The target is a YolD-like family protein from Bacillaceae. The site approached by the binder, an antibody Fv, spans the end of a helix, several strands and their adjoining loops, and it mixes aromatic, polar and charged side chains.

Target sequence: MIPNEKRKRIQLLISESMEFHFDLSFVYLQGDHIVHFIGTVHYWNEDSGEIRIVNSFNDVVRMKLVNLIAVYIIK

Starting design: VH: QITLKESGPTLVKPTQTLTLTCTVSGFSLTRYDIHWIRQPPGKALEWLGVIRAKGRTNYNAAFMSRLTITKDNSKNQVVLTMNNMDPVDTATYYCAREGTGMMVLDYWGQGTLVTVSS VL: DIQMTQSPSSLSASVGDRVTITCKASQDIDHILAWYQQKPGKAPKLLIYDASKRFTGVPDRFSGSGYGTDFTFTISSLQPEDIATYFCQQLESSPWTFGQGTKLEIK

Co-folded model of the target and the binder:
Amino acid sequence: MIPNEKRKRIQLLISESMEFHFDLSFVYLQGDHIVHFIGTVHYWNEDSGEIRIVNSFNDVVRMKLVNLIAVYIIK
Amino acid sequence: QITLKESGPTLVKPTQTLTLTCTVSGFSLTRYDIHWIRQPPGKALEWLGVIRAKGRTNYNAAFMSRLTITKDNSKNQVVLTMNNMDPVDTATYYCAREGTGMMVLDYWGQGTLVTVSS
Amino acid sequence: DIQMTQSPSSLSASVGDRVTITCKASQDIDHILAWYQQKPGKAPKLLIYDASKRFTGVPDRFSGSGYGTDFTFTISSLQPEDIATYFCQQLESSPWTFGQGTKLEIK
């Protein structure tokens, strides 16, 4: 569970990455495992919570906002 | 009004290098990714590659040994360079913009036909 | 690479008809699929993205549906200005790949 204030900050970072094309570092819960990956946000569906990230190799990773643990700016 | 327009030679000889320029208007290249796509006559469209708003490039593996995409943000220009052209590279070449938050090509240029022939 | 197969390759219909075109992906692409309209000598125009979302300014008669590998594009009531080639594109996996197109004609 992500606290409301932390969720608002994560949503702002996602929105800004989408508009300004900077990379974010994502920490994401996948089943029982914590997964890390880096990429730029290219899609966000606010209703479903779906986010799509494109990494430096043009790979697309999909996730749900509810499964995000942390998000960090990478310059 | 958002526009993209491809320009360059319409005829290239085998082994020569193709250089095409995509000139954009109505948006900034610092805020949008630009893709290149081609369509050989009577065949499906082929994605060639992308230059990201921040300058990173990714290429279709089938073309990456011959393909370079560069840009000049201040001139609103994206440049495609493809080496060692062959008659099978005859196609209409398009540039297209990726829409913010959509992950799809929302605006395309009209295309330019490039014929590779002796 | 993910292959996109469209059906039919060409289609002839009357004004007012309901037109259906399909795309099948060789792998699961979730809902990451777009539909484009291209008239001869003109730039492709985006109609549908995310399998079912209409792009800005696209008339209500155009719609899309599907998930996974099977996708459908529909024109609910064909208009004379809808003569074009229609094609799908998957954007799930690099390289992005396109269907071969469906040429739509009016009887």

The structures and all effects on binding are computed, so they are plausible guesses rather than measurements. Numbering is sequential along each chain, with binder residues marked VH or VL. Each variant is made from the best design so far, called the parent, and compared with it.

At the start, VH faces the target's Met18 to Asp23, His42, Ser56 and Asn58, while VL lies mainly against the target's Tyr43, Glu50, Arg52 and Arg62.

## Variant 1: VH 103 and VL 92

With aspartate in place of VH Met103 and glutamine in place of VL Glu92, predicted affinity falls sharply. In the parent, the CDR-H3 methionine rests against target His42, Arg52 and Val60, and the CDR-L3 glutamate forms a salt bridge with target Arg62. The variant cannot be placed reliably on the target. Charging a packed position and neutralizing a salt bridge could each be costly, and neither mutation is kept.

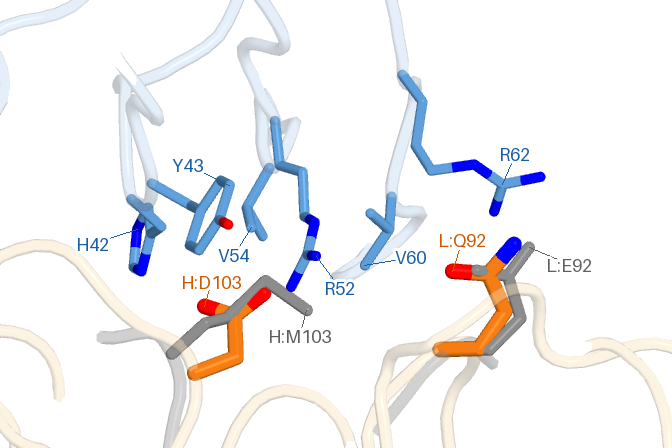
Aspartate at VH 103 and glutamine at VL 92 are laid onto the parent's pose near target His42, Arg52, Val60 and Arg62, with old side chains gray, new ones orange and target residues blue. Each close-up shows one of several predicted models, with close polar atoms joined by dashes; the text counts only contacts that most of the models share.

## Variant 2: VH 32 and 56

Histidine in place of VH Tyr32, together with asparagine in place of VH Arg56, is predicted to boost binding. Position 32, in CDR-H1, only grazes target His21 with either ring. In CDR-H2, the asparagine gives up arginine's salt bridge to target Asp23 and most of its contact with target Ser56.

However, VH Lys54 takes over the salt bridge, and VH Gly101 gains a backbone-to-backbone hydrogen bond with target Trp44. These gains may outweigh the losses, which include VH Asn58's bond to the target Ser56 backbone and VH Met103's packing against target His42. Both mutations pass into the new parent.

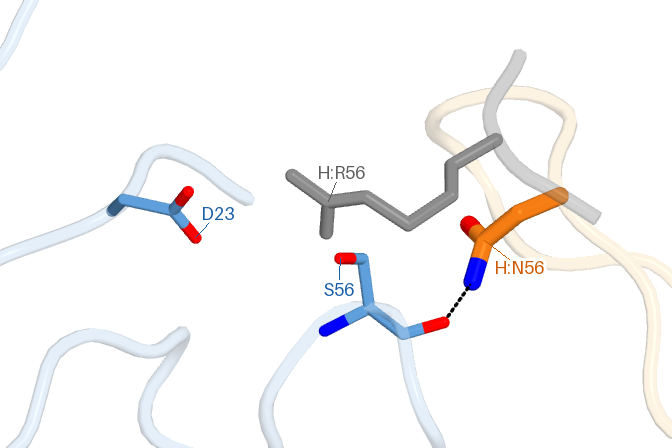
Asparagine replaces VH Arg56 near target Asp23 and Ser56.

## Variant 3: VH 52 and 98

The variant with lysine in place of VH Arg52 and glycine in place of VH Glu98 ranks far lower. The parent's CDR-H2 arginine lies against target His42 and hydrogen-bonds to target Asn58, while its CDR-H3 glutamate hydrogen-bonds to the same histidine. No dependable pose emerges after the change, perhaps because both partners of that histidine are altered at once. The parent stays.

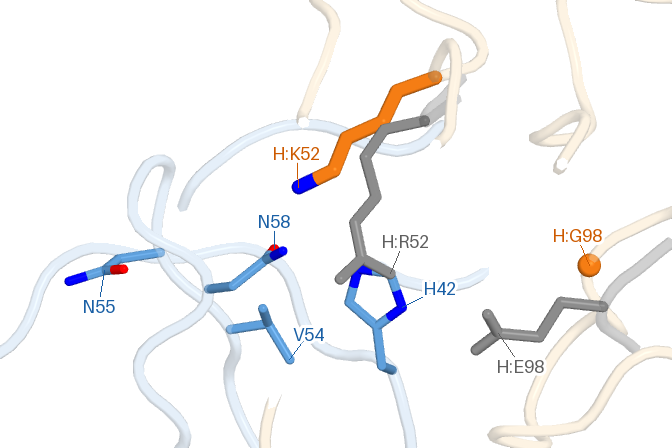
Lysine at VH 52 and glycine at VH 98 appear with target His42, Val54, Asn55 and Asn58.

## Variant 4: VL 94

Leucine in place of VL Ser94 is predicted to be deleterious. In this parent the CDR-L3 serine has no lasting contact with the target, whereas leucine packs against target Asn58. An added contact need not help: covering a polar amide from this side may cost more in lost hydration than it returns. Serine is retained.

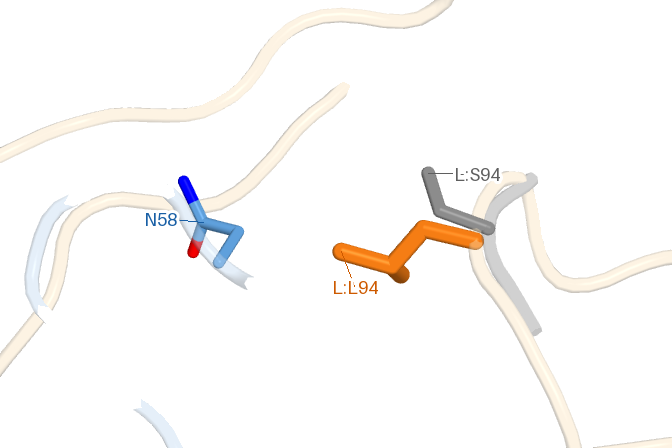
Leucine replaces VL Ser94 beside target Asn58.

## Variant 5: VH 32

Predicted affinity decreases greatly with proline in place of VH His32. Both residues merely brush target His21, so the cause is probably indirect, with proline's constrained backbone reshaping CDR-H1. Neighboring VH Arg31 loses its packing against target Phe20, and VL Asp50 loses its salt bridge to target Arg52. New contacts elsewhere with target His42, Tyr43 and Asn58 apparently do not compensate, and histidine remains.

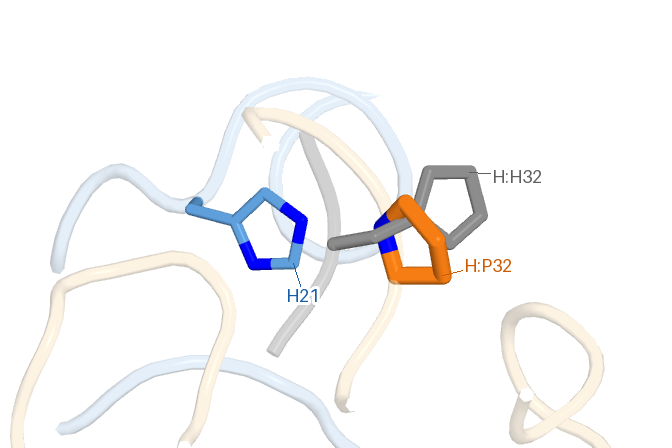
Proline replaces VH His32 next to target His21.

## Variant 6: VH 58 and 99

With leucine in place of VH Asn58 and alanine in place of VH Gly99, predicted affinity rises. The CDR-H2 leucine packs against target Asn58, as its predecessor does, and CDR-H3 position 99 makes no stable target contact in either form.

Around them, the VH Thr57 backbone gains a hydrogen bond to target Asn58, VH Met103 returns to target His42, and VL Asp30 replaces VL Asp50 in a salt bridge with target Arg52. Leucine may seat its loop better, or alanine may stiffen CDR-H3, but their effects cannot be separated. Both are carried forward.

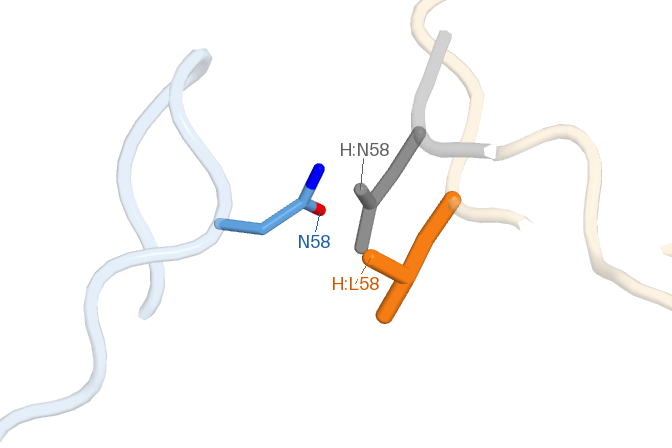
Leucine replaces VH Asn58 opposite the target's own Asn58.

## Variant 7: VH 56 and 103

Histidine in place of VH Asn56 and serine in place of VH Met103 are together predicted to diminish binding severely. In the parent, the asparagine now hydrogen-bonds to target Asn58 and the target Ser56 backbone, and the methionine packs against target His42 and Tyr43. The variant's placement is uncertain. A bulkier ring may miss those bonds, and serine is probably too short and polar to replace methionine's packing. The pair is dropped.

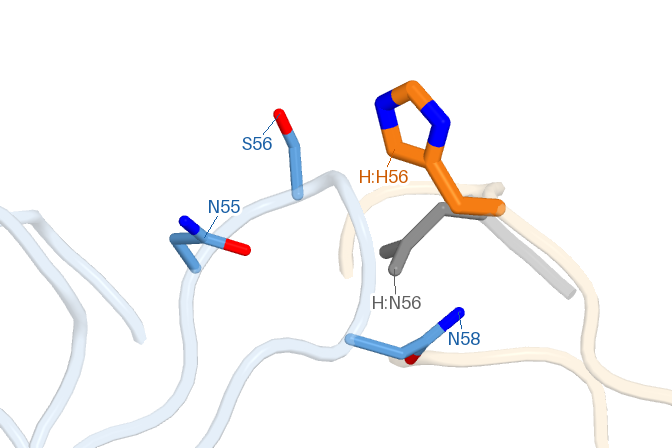
Histidine at VH 56 is laid onto the parent's pose near target Asn55, Ser56 and Asn58.

## Variant 8: VH 33

With threonine in place of VH Asp33, the design ranks lower. The CDR-H1 aspartate lightly touches target His21 and His42, while threonine keeps no consistent contact. A carboxylate near these histidines may offer favorable electrostatics even without a close bond. The parent keeps its aspartate.

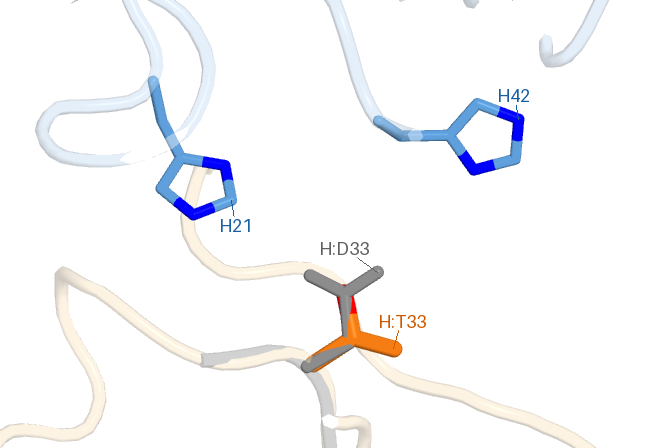
Threonine replaces VH Asp33 near target His21 and His42.

## Variant 9: VH 52 and VL 50

Combining histidine in place of VH Arg52 with tryptophan in place of VL Asp50 is predicted to be strongly deleterious. The parent's arginine hydrogen-bonds to target Asn58, and its CDR-L2 aspartate both packs against and hydrogen-bonds to target Tyr43. Histidine may lack the reach, and tryptophan may crowd the tyrosine, though there is no trustworthy pose to check either idea against. Neither mutation is adopted.

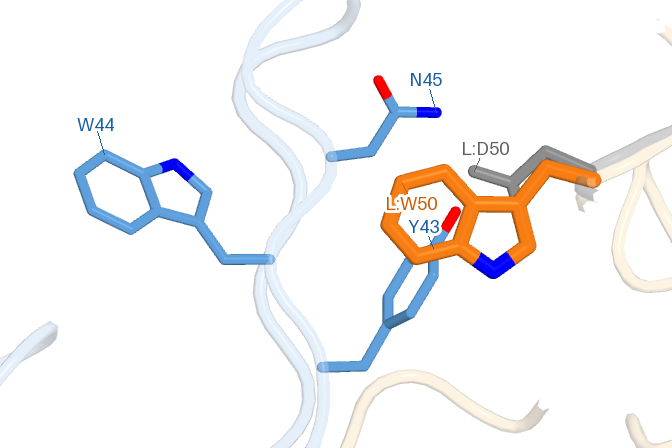
Tryptophan at VL 50 is overlaid on the parent's pose beside target Tyr43, Trp44 and Asn45.

## Variant 10: VH 57 and 101

With leucine in place of VH Thr57 and proline in place of VH Gly101, predicted affinity falls steeply. Both original residues hydrogen-bond through their backbones, the CDR-H2 threonine to target Asn58 and the CDR-H3 glycine to target Trp44. The variant finds no convincing position on the target. Proline is a natural suspect, since it lacks an amide hydrogen and restricts the backbone, but leucine may contribute too. The parent is unchanged.

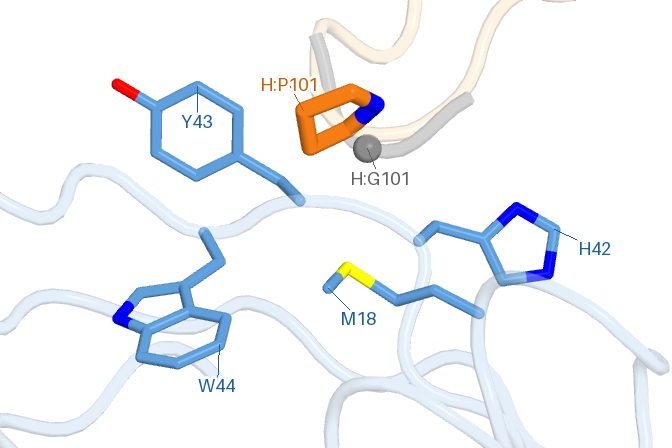
Proline replaces VH Gly101 near target Met18, His42, Tyr43 and Trp44.

## Variant 11: VH 31 and 101

Leucine in place of both VH Arg31 and VH Gly101 is predicted to diminish binding. At position 101, leucine preserves the backbone bond to target Trp44 and adds packing against target Val41. In CDR-H1, however, arginine's salt bridge to target Glu19, packing against Phe20 and backbone bond to His21 give way to glancing contact with target Met18 and His21. VH Ala53 and Lys54 also stop packing against that histidine. The losses plausibly outweigh the gain, and the parent stands.

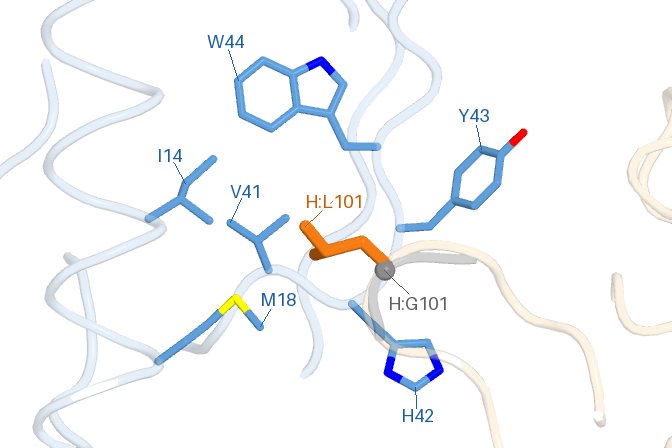
Leucine replaces VH Gly101 among target residues including Met18, Val41 and Trp44.

## Variant 12: VH 54 and VL 32

A design with phenylalanine in place of VH Lys54 and valine in place of VL Ile32 ranks much lower. The parent's CDR-H2 lysine lies along target His21, pairs with target Asp23 and hydrogen-bonds to target Thr40. Its CDR-L1 isoleucine packs against target Tyr43 and Arg52. The new complex is too uncertain to interpret, but phenylalanine cannot supply lysine's polar bonds, and the shorter valine may leave a gap. Both are discarded.

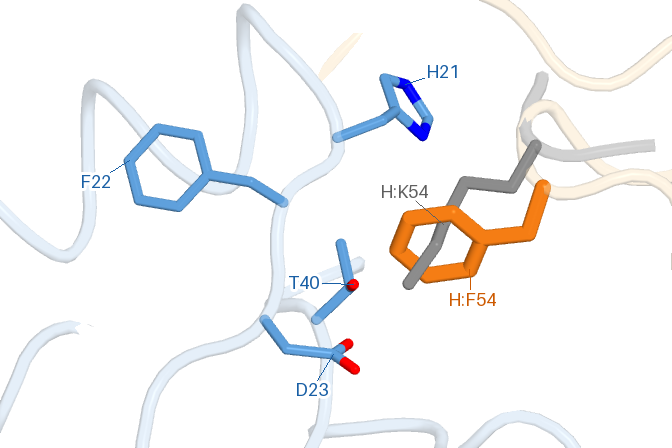
Phenylalanine replaces VH Lys54 near target His21, Phe22, Asp23 and Thr40.

## Variant 13: VH 56 and 58

Given glycine in place of VH Asn56 and tryptophan in place of VH Leu58, predicted affinity decreases markedly. Glycine loses the hydrogen bonds to target Ser56 and Asn58, while tryptophan packs against target Phe57 as well as Asn58. The VH Thr57 backbone bond to target Asn58 disappears, and VL contacts with target Tyr43, Arg52 and Asn58 are reshuffled. Extra aromatic surface seems a poor exchange for the hydrogen bonding of CDR-H2. The parent is retained.

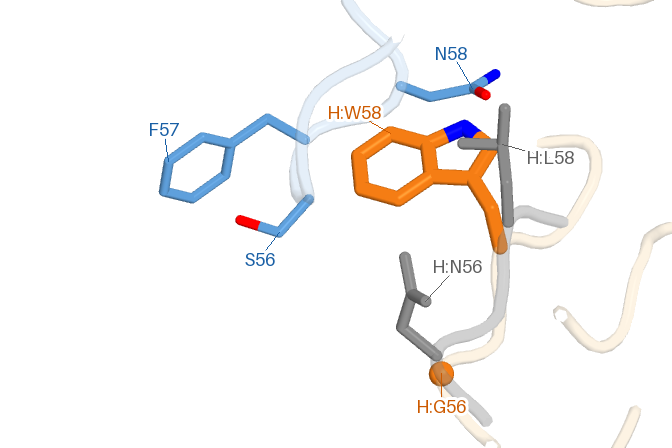
Tryptophan at VH 58 and glycine at VH 56 appear by target Ser56, Phe57 and Asn58, with the parent laid onto the new pose.

## Variant 14: VH 31 and 33

Serine in place of VH Arg31, paired with arginine in place of VH Asp33, is predicted to be highly deleterious. Serine removes the long, charged side chain that engages target Glu19 and Phe20. The new arginine adds bulk and reverses the charge close to target His21 and His42. No reliable pose results, but moving the positive charge along CDR-H1 does not appear to preserve its role. Neither change is kept.

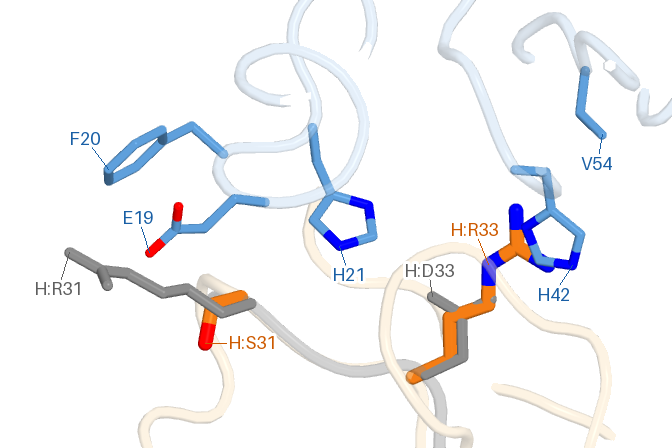
Serine at VH 31 and arginine at VH 33 are laid onto the parent's pose near target Glu19, Phe20, His21 and His42.

## Variant 15: VH 56 and VL 31

With glycine in place of VH Asn56 and phenylalanine in place of VL His31, the variant ranks far lower. Glycine again lets go of target Ser56 and Asn58. In CDR-L1, histidine hydrogen-bonds to target Tyr43 and Asn45, whereas phenylalanine, lacking ring nitrogens, only skims them and target Ser48 and Glu50.

VH Arg52 gains packing against target His42, but VH Glu98 loses its bond there, and VL Asp30 loses its salt bridge to target Arg52. Lost polar contacts are a likely explanation, although neither mutation is tested alone. The parent stays.

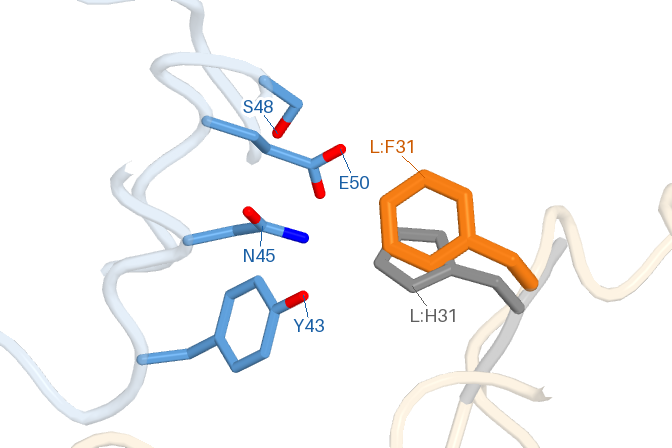
Phenylalanine replaces VL His31 near target Tyr43, Asn45, Ser48 and Glu50.

## Variant 16: VL 32

Methionine in place of VL Ile32 is predicted to be beneficial. It packs against the same target residues, Tyr43 and Arg52, but its flexible, unbranched chain may let the interface settle differently. The VL Glu92 backbone gains a hydrogen bond to target Arg52, and VL Asp30 no longer sits close to the like-charged target Glu50. At target His42, a hydrogen bond from VH Asp33 and packing from VH Arg52 replace the contacts of VH Glu98 and Met103. This variant becomes the parent.

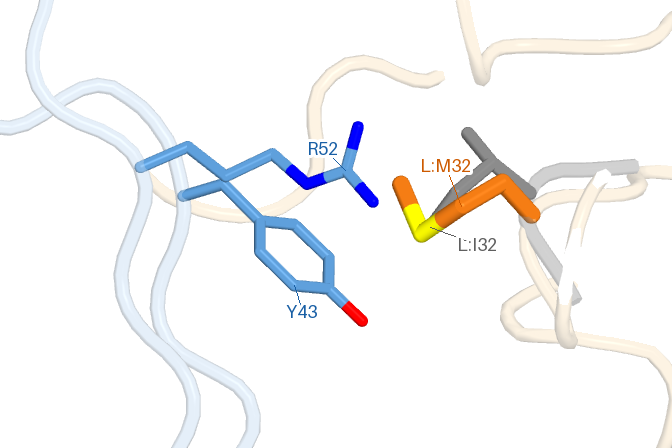
Methionine replaces VL Ile32 beside target Tyr43 and Arg52.

## Variant 17: VH 52

With lysine in place of VH Arg52, now as a single mutation, predicted affinity falls. Lysine keeps the positive charge and the hydrogen bond to target Asn58 but loses the packing against target His42. This suggests that arginine's flat guanidinium group offers a useful surface as well as a charge. Arginine remains.

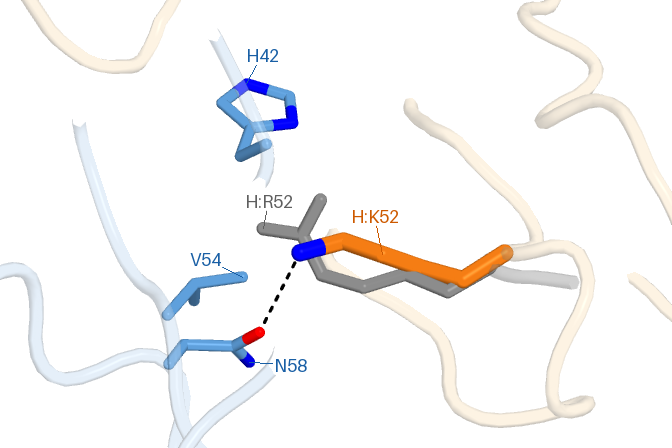
Lysine replaces VH Arg52 near target His42, Val54 and Asn58.

## The final design

The best design overall is variant 16, which ranks far higher than the start and has a confidently predicted interface. It carries VH His32, Asn56, Leu58 and Ala99, together with VL Met32.

Final sequences: VH: QITLKESGPTLVKPTQTLTLTCTVSGFSLTRHDIHWIRQPPGKALEWLGVIRAKGNTLYNAAFMSRLTITKDNSKNQVVLTMNNMDPVDTATYYCAREATGMMVLDYWGQGTLVTVSS VL: DIQMTQSPSSLSASVGDRVTITCKASQDIDHMLAWYQQKPGKAPKLLIYDASKRFTGVPDRFSGSGYGTDFTFTISSLQPEDIATYFCQQLESSPWTFGQGTKLEIK

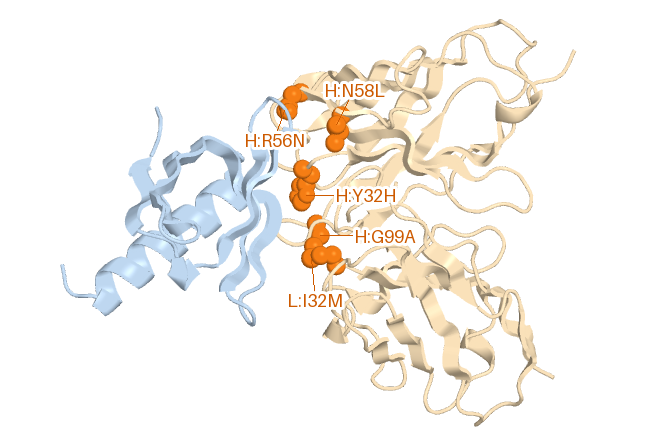
The whole final complex shows the target in pale blue and the binder in pale orange, with side chains that differ from the start as orange spheres.

## What this target wants

On the VH side, the predictions favor long, basic side chains that also pack: Arg31 at target Phe20 and His21, Lys54 at target His21 and Asp23, and Arg52 between target His42 and Asn58. They also favor small polar partners, with VH Asp33 at target His42 and VH Asn56 at the target Ser56 backbone. The backbones of VH 57 and 101 are best left free to bond with target Asn58 and Trp44.

Around target Tyr43, the preferred arrangement combines flexible nonpolar packing from VL Met32 and VH Met103 with hydrogen bonds from VL His31 and Asp50. VL Glu92 complements target Arg52 and Arg62, and VL Lys53 complements target Asp47.

Many of these preferences rest on paired mutations or modelled contacts alone. Single mutations support aspartate at VH 33, arginine at VH 52 and methionine at VL 32, and argue against proline at VH 32 and leucine at VL 94. More tentatively, the predictions disfavor short polar residues at VH 103, proline at VH 101, and trading hydrogen bonds or salt bridges for hydrophobic bulk.